# Shaping a nanobody against a DUF167 protein

How can one binder satisfy both oily and charged side chains? On this DUF167 domain-containing protein from unclassified Thermoplasmatales, a largely helical site sets valine and isoleucine among arginine, lysine and acidic residues. Covering hydrocarbon usually helps, but burying an unpaired charge is costly.

Target sequence: MKIDVIVRHGDRPVEEIEGKVVVFTNEKRKNNRANVDVIRQLAKYYSVSISNIRIVAGATRPKKTIEIVM

Starting nanobody: QVQLQESGGGSVQAGGSLRLSCVASGSISGIYSIDWYRQAPGKQRELVAGIDSDGRTLYGDFVKGRFTISRDNAKNTVYLQMDSLKPEDTAVYYCAANELLPGFRFKTYWGHGTQVTVSS

Predicted starting complex, target first:
């Protein structure tokens, strides 16, 4: 399953806003830490292991395509 | 390879406390985070708590401040302190270690689980 998410700066839980999944992070956008934080938050939101979440496009951009492997 | 050994499960009355331990061994240098999951019969496995390599914690919404995850790096051990236990906390509790792989991918290693039973 693939979804598109929007990453914004903030300290809020993952939200679904108008059918879009929005992930908030305080981590720096230009390093692995922001992407790892996004994966961890999505794993919590979808109640899956972080090994089930992959970033397949947009690793350096706020708009990312995420694969959830079940 | 990573091996995980849970301990500390058992039976307790509602309102009681238990402390779970998860000892990690093997090739643990690549482990990014260690989490606790639980699974009751007929239910899906759900995240209880997690702690990453920087010590940042997260908790499932149902925890509501009742559980605390912590780590002792010298012993390669992660603890789950469970207070104010309720019958609905009855489940098998699993330790999971998440190895960070290239490309923002993770491999998860699972323990065998420890039973927690909370009586009313």
């Amino acid at each position: 399953m693939k979804i598109d998410v929007i990453v914004r700066h903030g300290d809020r839980p993952v939200e679904e806003i108008e059918g879009k999944v929005v992930v908030f992070t305080n981590e720096k956008r230009k390093n692995n830490r922001a992407n790892v934080d996004v994966i961890r938050q999505l794993a919590k939101y979808y109640s899956v292991s972080i090994s089930n979440i992959r970033i397949v496009a947009g690793a350096t951009r706020p708009k990312k395509t995420i694969e959830i492997v079940m | 390879q990573v091996q995980l050994q849970e301990s500390g499960g058992g039976s307790v009355q509602a309102g009681g406390s238990l402390r779970l331990s998860c000892v990690a061994s093997g090739s643990i240098s690549g482990i990014y985070s260690i989490d606790w999951y639980r699974q009751a019969p007929g239910k899906q496995r759900e995240l209880v708590a997690g702690i990453d390599s920087d010590g940042r914690t997260l908790y499932g919404d149902f925890v509501k401040g009742r559980f605390t995850i912590s780590r002792d790096n010298a012993k390669n051990t992660v603890y789950l302190q469970m207070d104010s236990l309720k019958p609905e906390d009855t489940a098998v509790y699993y330790c999971a270690a998440n190895e960070l792989l290239p490309g923002f991918r993770f491999k998860t290693y699972w323990g065998h689980g420890t039973q927690v039973t909370v009586s009313s």

All structures and binding changes here are computed, not measured. Numbering is sequential along each chain. Replaced residues belong to the binder, and their contact partners to the target. Each variant is compared with the template, the best design so far.

## 1. Positions 56 and 104

Q: Arg56 in CDR2 pairs with target Glu27 but lies near Arg33 and Arg40, while Phe104 in CDR3 rests on Asn32 and Asn35. What do lysine in place of Arg56 and leucine in place of Phe104 do?

A: Predicted binding is stronger, and both enter the template. Lys56 pairs with Asp37, perhaps easing repulsion from the arginines, while Leu104 keeps the asparagine contacts.

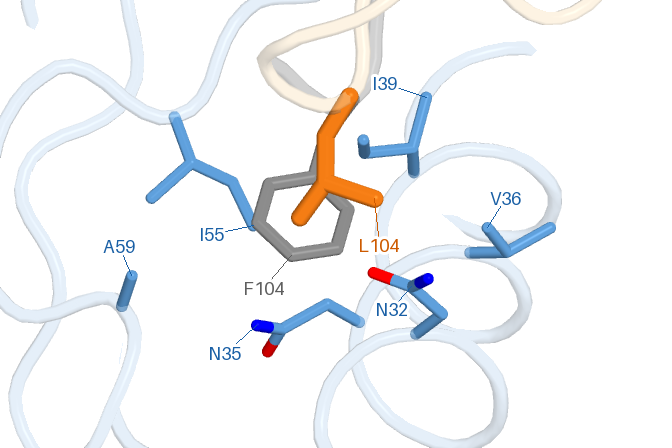
Leucine in place of Phe104 near Asn32 and Asn35, with old side chain gray, new orange and target blue. Dashes in these pictures mark polar contacts in a single prediction; the description keeps to bonds found in a majority of the models.

## 2. Positions 98 and 106

Q: In CDR3, Asn98 touches target Ile50, and Phe106 touches Ile39, Ile50 and Ser51. What about valine in place of Asn98 and tyrosine in place of Phe106?

A: Computed binding goes up sharply, making this the template. The binder shifts: both newcomers meet Val36, Tyr106 retains Ile39, and binder Tyr32 gains Glu27 and Arg33. Better hydrophobic coverage of Val36 may explain the pair's effect.

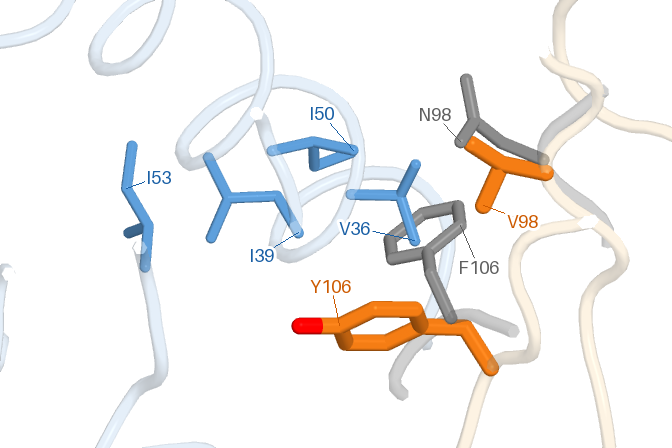
Val98 and Tyr106 near target Val36 and Ile39, with the earlier binder overlaid.

## 3. Positions 98, 100, 104 and 106

Q: Val98, Leu100 and Tyr106 cover target Val36, and Leu104 touches Asn32. What follows from asparagine in place of Val98, arginine in place of Leu100, and phenylalanine in place of both Leu104 and Tyr106?

A: The calculation strongly disfavors this. The pose moves, Asn98 and Phe106 return to Ile50, Arg100 only grazes Val36, and binder Tyr32 loses Glu27 and Arg33. Undoing the previous arrangement probably contributes.

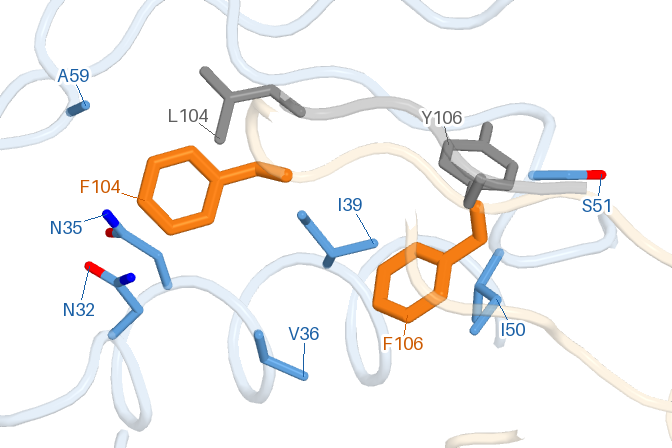
Phe104 and Phe106 near target Asn32, Val36 and Ile50, with the earlier binder overlaid.

## 4. Positions 33 and 58

Q: Ser33 in CDR1 hydrogen-bonds to target Arg40, and Leu58 lies against Arg40 and Lys44. How do alanine in place of Ser33 and tyrosine in place of Leu58 fare?

A: Predicted binding is much weaker, with no reliable placement. Alanine lacks the hydroxyl, and tyrosine may crowd the target.

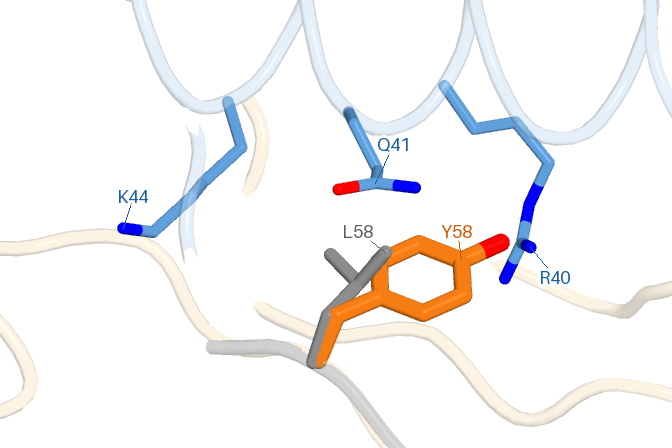
Tyr58 near target Arg40 and Lys44, overlaid on the template's pose.

## 5. Positions 58 and 101

Q: Leu58 meets target Arg40 and Lys44, whereas Leu101 brushes Asn32. What about glutamine in place of Leu58 and serine in place of Leu101?

A: Computed binding drops steeply, and the pose is uncertain. Arginine and lysine have hydrocarbon stems, which leucine may suit better than glutamine does.

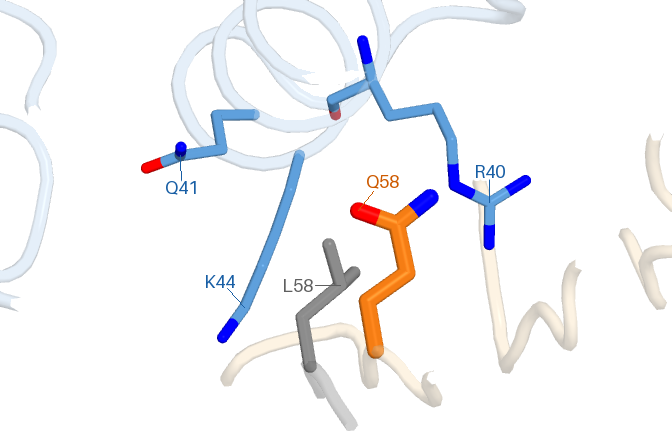
Glutamine in place of Leu58 beside target Arg40 and Lys44.

## 6. Positions 32 and 100

Q: Tyr32 hydrogen-bonds to target Glu27 and spans Arg33, Val36, Asp37 and Arg40; Leu100 covers Asn32, Arg33 and Val36. What do serine in place of Tyr32 and isoleucine in place of Leu100 change?

A: This is expected to be a far weaker binder. Ile100 keeps its partners and adds Asn31, but Ser32 scarcely reaches Val36, so the missing ring is the likelier cause.

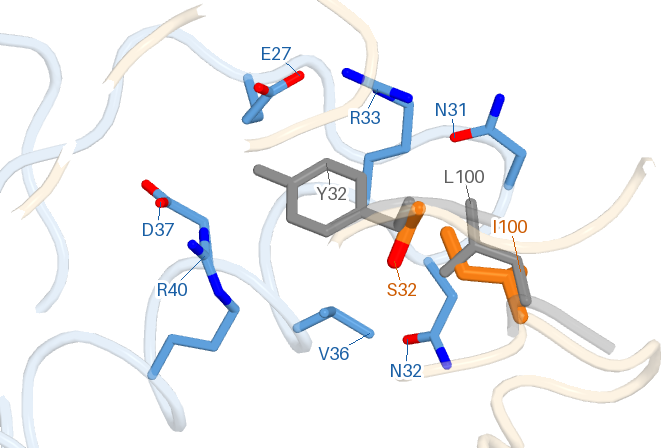
Ser32 and Ile100 near target Glu27, Arg33 and Val36.

## 7. Positions 50, 53, 54 and 101

Q: Ser53 and Asp54 engage target Arg33, Gly50 skims Arg40, and Leu101 skims Asn32. What comes of aspartate in place of Gly50, tyrosine in place of Ser53, glutamate in place of Asp54 and phenylalanine in place of Leu101?

A: They are predicted to be very damaging, leaving no dependable pose. Every replacement is larger, so crowding is plausible.

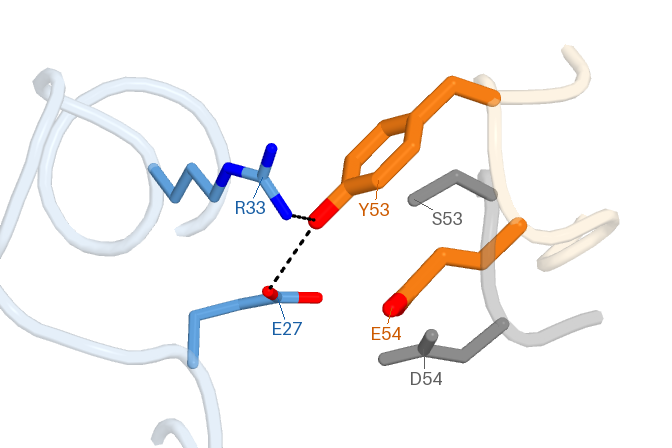
Tyr53 and Glu54 near target Glu27 and Arg33.

## 8. Positions 52 and 100

Q: Asp52 sits near the like-charged target Glu27, and Leu100 lies on Asn32, Arg33 and Val36. What about serine in place of Asp52 and arginine in place of Leu100?

A: Predicted binding weakens greatly, without a trustworthy pose. A positive charge beside Arg33 may outweigh any relief near Glu27.

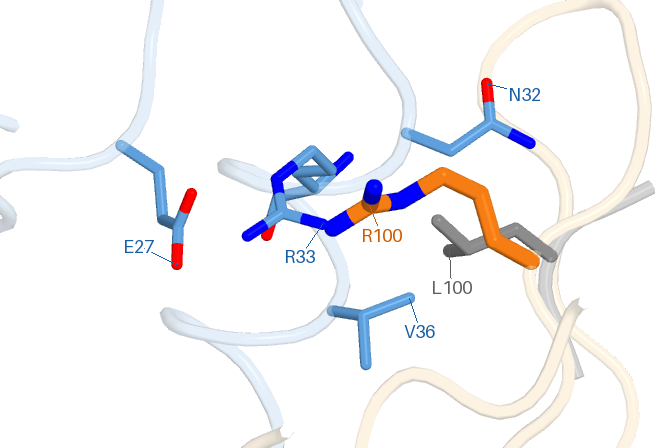
Arg100 near target Arg33 and Val36, overlaid on the template's pose.

## 9. Positions 32 and 53

Q: Tyr32 stretches from target Glu27 to Arg40, and Ser53 hydrogen-bonds to Arg33. How do alanine in place of Tyr32 and tryptophan in place of Ser53 compare?

A: The calculation heavily disfavors them. Trp53 leans on Arg33, binder Asp54 loses its salt bridge there, and Ala32 hardly meets Val36. The new ring apparently cannot compensate for the lost one.

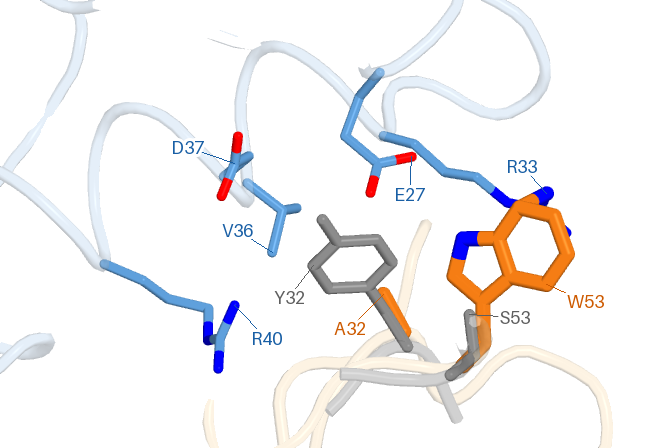
Ala32 and Trp53 near target Glu27, Arg33 and Val36.

## 10. Positions 50 and 104

Q: Gly50 lies just within reach of target Arg40, and Leu104 rests on Asn32. What do phenylalanine in place of Gly50 and glutamine in place of Leu104 bring?

A: Computed binding falls a long way, and no convincing complex emerges. Position 50 may lack room for a side chain, though glutamine could also contribute.

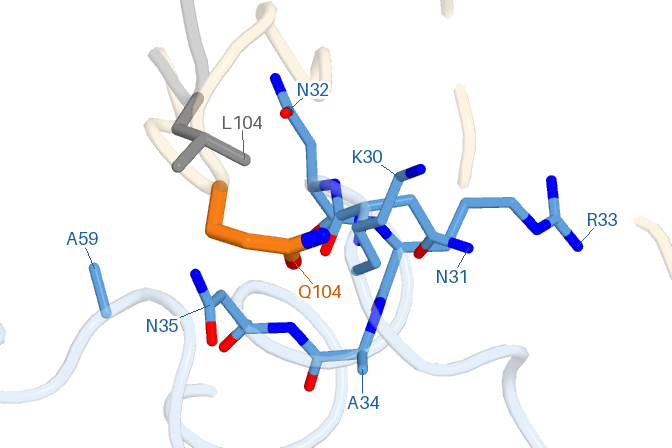
Gln104 near target Asn32 and Asn35, overlaid on the template's pose.

## 11. Positions 52, 59, 100 and 104

Q: Asp52 neighbors target Glu27, Tyr59 grazes Lys44, and Leu100 and Leu104 share Asn32. What about valine in place of both Asp52 and Leu100, methionine in place of Tyr59 and tyrosine in place of Leu104?

A: These are predicted to be tolerated, with little net change, so the template stays. Val52 removes a repulsion and Tyr104 adds Ala59 and Thr60, perhaps offsetting the contacts that binder positions 53, 54 and 100 lose with Arg33.

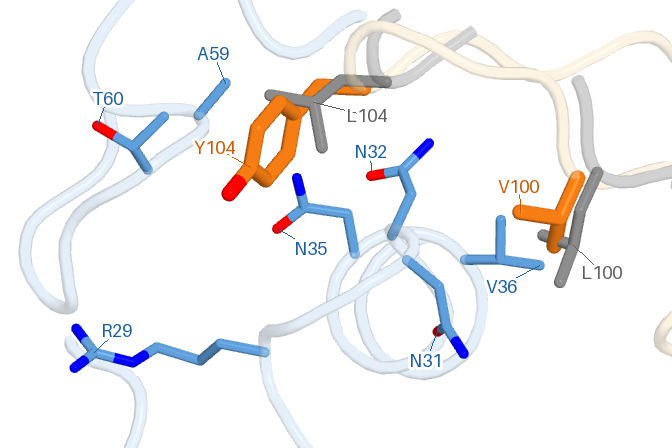
Val100 and Tyr104 near target Asn32, Val36, Ala59 and Thr60.

## 12. Positions 30, 53, 98 and 104

Q: Gly30 has no lasting partner; Ser53, Val98 and Leu104 touch target Arg33, Val36 and Asn32, respectively. What follows from asparagine in place of both Gly30 and Val98, aspartate in place of Ser53 and phenylalanine in place of Leu104?

A: A much weaker binder is expected, with its position unresolved. Polar asparagine may cover Val36 poorly, but no replacement is isolated.

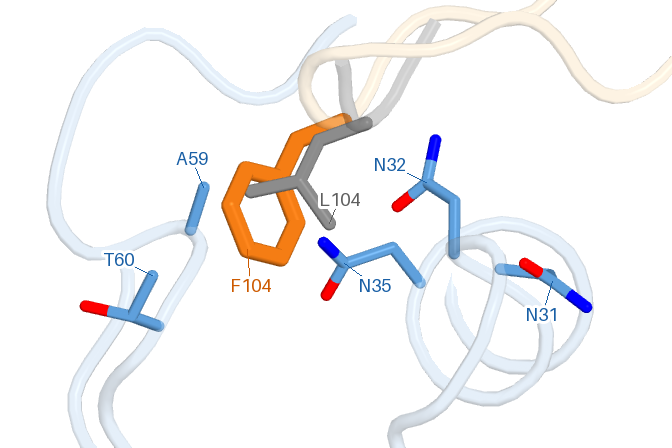
Phenylalanine in place of Leu104 near target Asn32 and Asn35.

## 13. Positions 32, 51, 54 and 59

Q: Tyr32 bonds to target Glu27 and Asp54 to Arg33, while Ile51 and Tyr59 brush Arg40 and Lys44. What about glutamate in place of Tyr32, threonine in place of Ile51, arginine in place of Asp54 and glutamine in place of Tyr59?

A: Predicted binding is weaker. Glu32 retains only Arg33 and Val36. Arg54 pairs with Glu27, perhaps softening the loss, but sits near the like-charged Arg33.

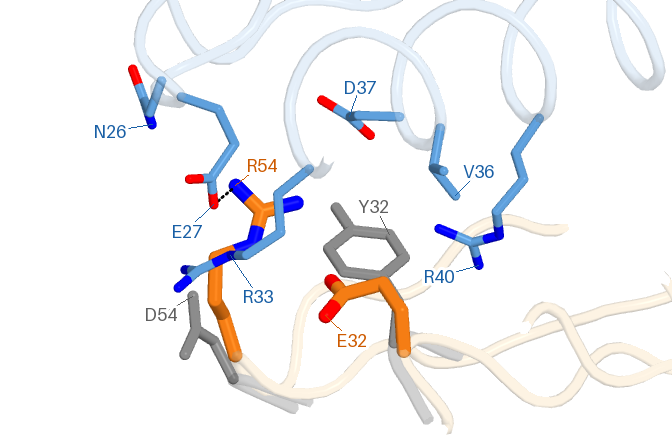
Glu32 and Arg54 near target Glu27, Arg33 and Val36.

## 14. Positions 56 and 100

Q: Lys56 now pairs with target Asp11, and Leu100 covers Asn32, Arg33 and Val36. What do arginine in place of Lys56 and phenylalanine in place of Leu100 do?

A: Computed binding goes down markedly. Arg56 switches to Glu27, Phe100 keeps the same partners, and binder Gln44 leaves Met70. These contacts do not explain so large a drop.

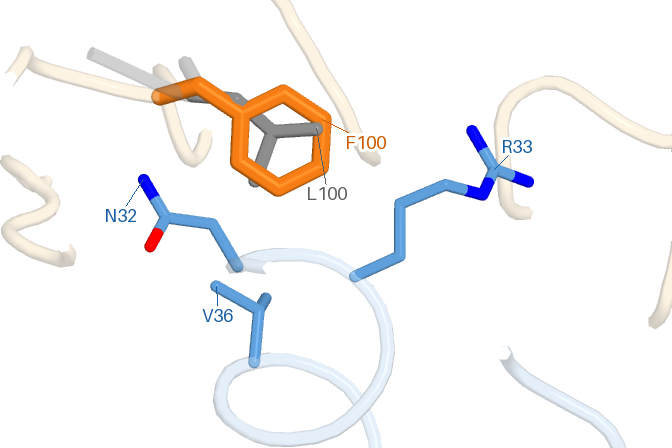
Phenylalanine in place of Leu100 beside target Asn32, Arg33 and Val36.

## 15. Positions 32, 100, 104 and 106

Q: Tyr32, Leu100 and Tyr106 surround target Val36, and Leu104 meets Asn32. How do lysine in place of Tyr32, arginine in place of Leu100, glycine in place of Leu104 and phenylalanine in place of Tyr106 fare?

A: They are predicted to be severely damaging, with no credible placement. Added positive charge near Arg33 and lost packing could both matter.

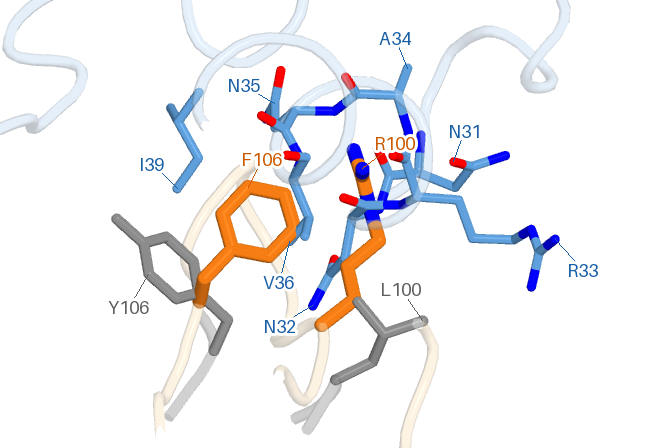
Arg100 and Phe106 near target Arg33, Val36 and Ile39, overlaid on the template's pose.

## 16. Positions 34, 52, 53 and 108

Q: Ile34 has no regular contact, Asp52 neighbors target Glu27, Ser53 bonds to Arg33, and Thr108 grazes Ile50. What about threonine in place of Ile34, valine in place of both Asp52 and Thr108, and aspartate in place of Ser53?

A: The calculation favors them, and all are kept. Asp53 takes over the Arg33 salt bridge from binder Asp54, Val52 removes a charge near Glu27, and Val108 settles against Ile50. Each may help, while Thr34 stays clear of the target.

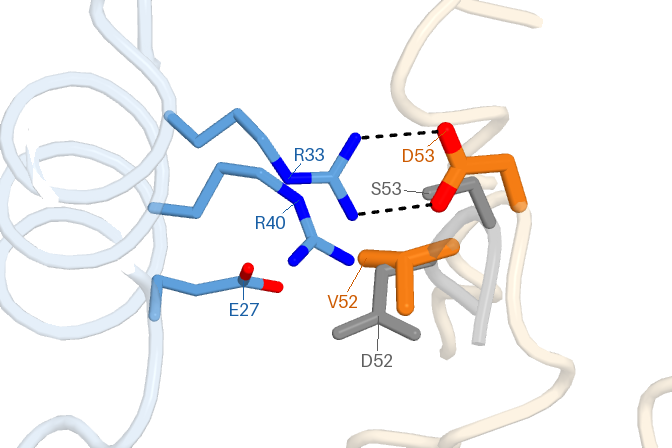
Val52 and Asp53 near target Glu27, Arg33 and Arg40.

## What this target wants

The best design combines variants 1, 2 and 16 and is expected to bind far more strongly than the starting nanobody.

Final sequence: QVQLQESGGGSVQAGGSLRLSCVASGSISGIYSTDWYRQAPGKQRELVAGIVDDGKTLYGDFVKGRFTISRDNAKNTVYLQMDSLKPEDTAVYYCAAVELLPGLRYKVYWGHGTQVTVSS

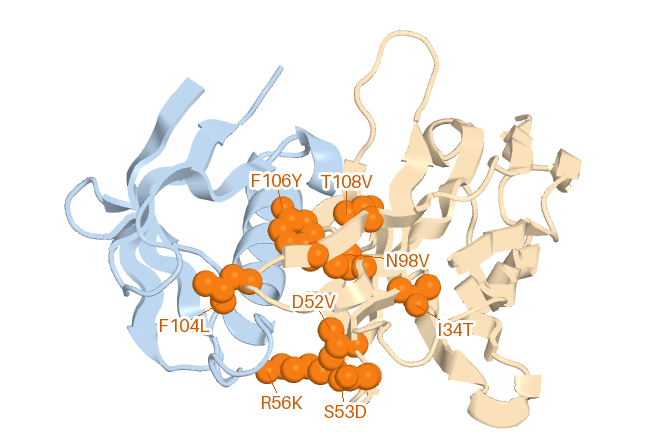
The final complex, with target pale blue, binder pale orange and changed side chains as orange spheres.

The predictions favor hydrophobic coverage of target Val36, Ile39 and Ile50 by binder Val98, Leu100, Tyr106 and Val108. Binder Tyr32 adds a broad ring and a hydrogen bond to Glu27, while Leu104 covers Asn32 and Leu58 lies along Lys44.

Around this core, they favor complementary polar groups: binder Asp53 for target Arg33, Ser33 and Asp35 for Arg40, Asp61 for Lys44, and Lys56 for Asp11.

They disfavor variants that lose Tyr32 or Leu58, enlarge Gly50, or carry asparagine at 98 or arginine at 100. Because replacements always came in groups, these single-position preferences remain inferences.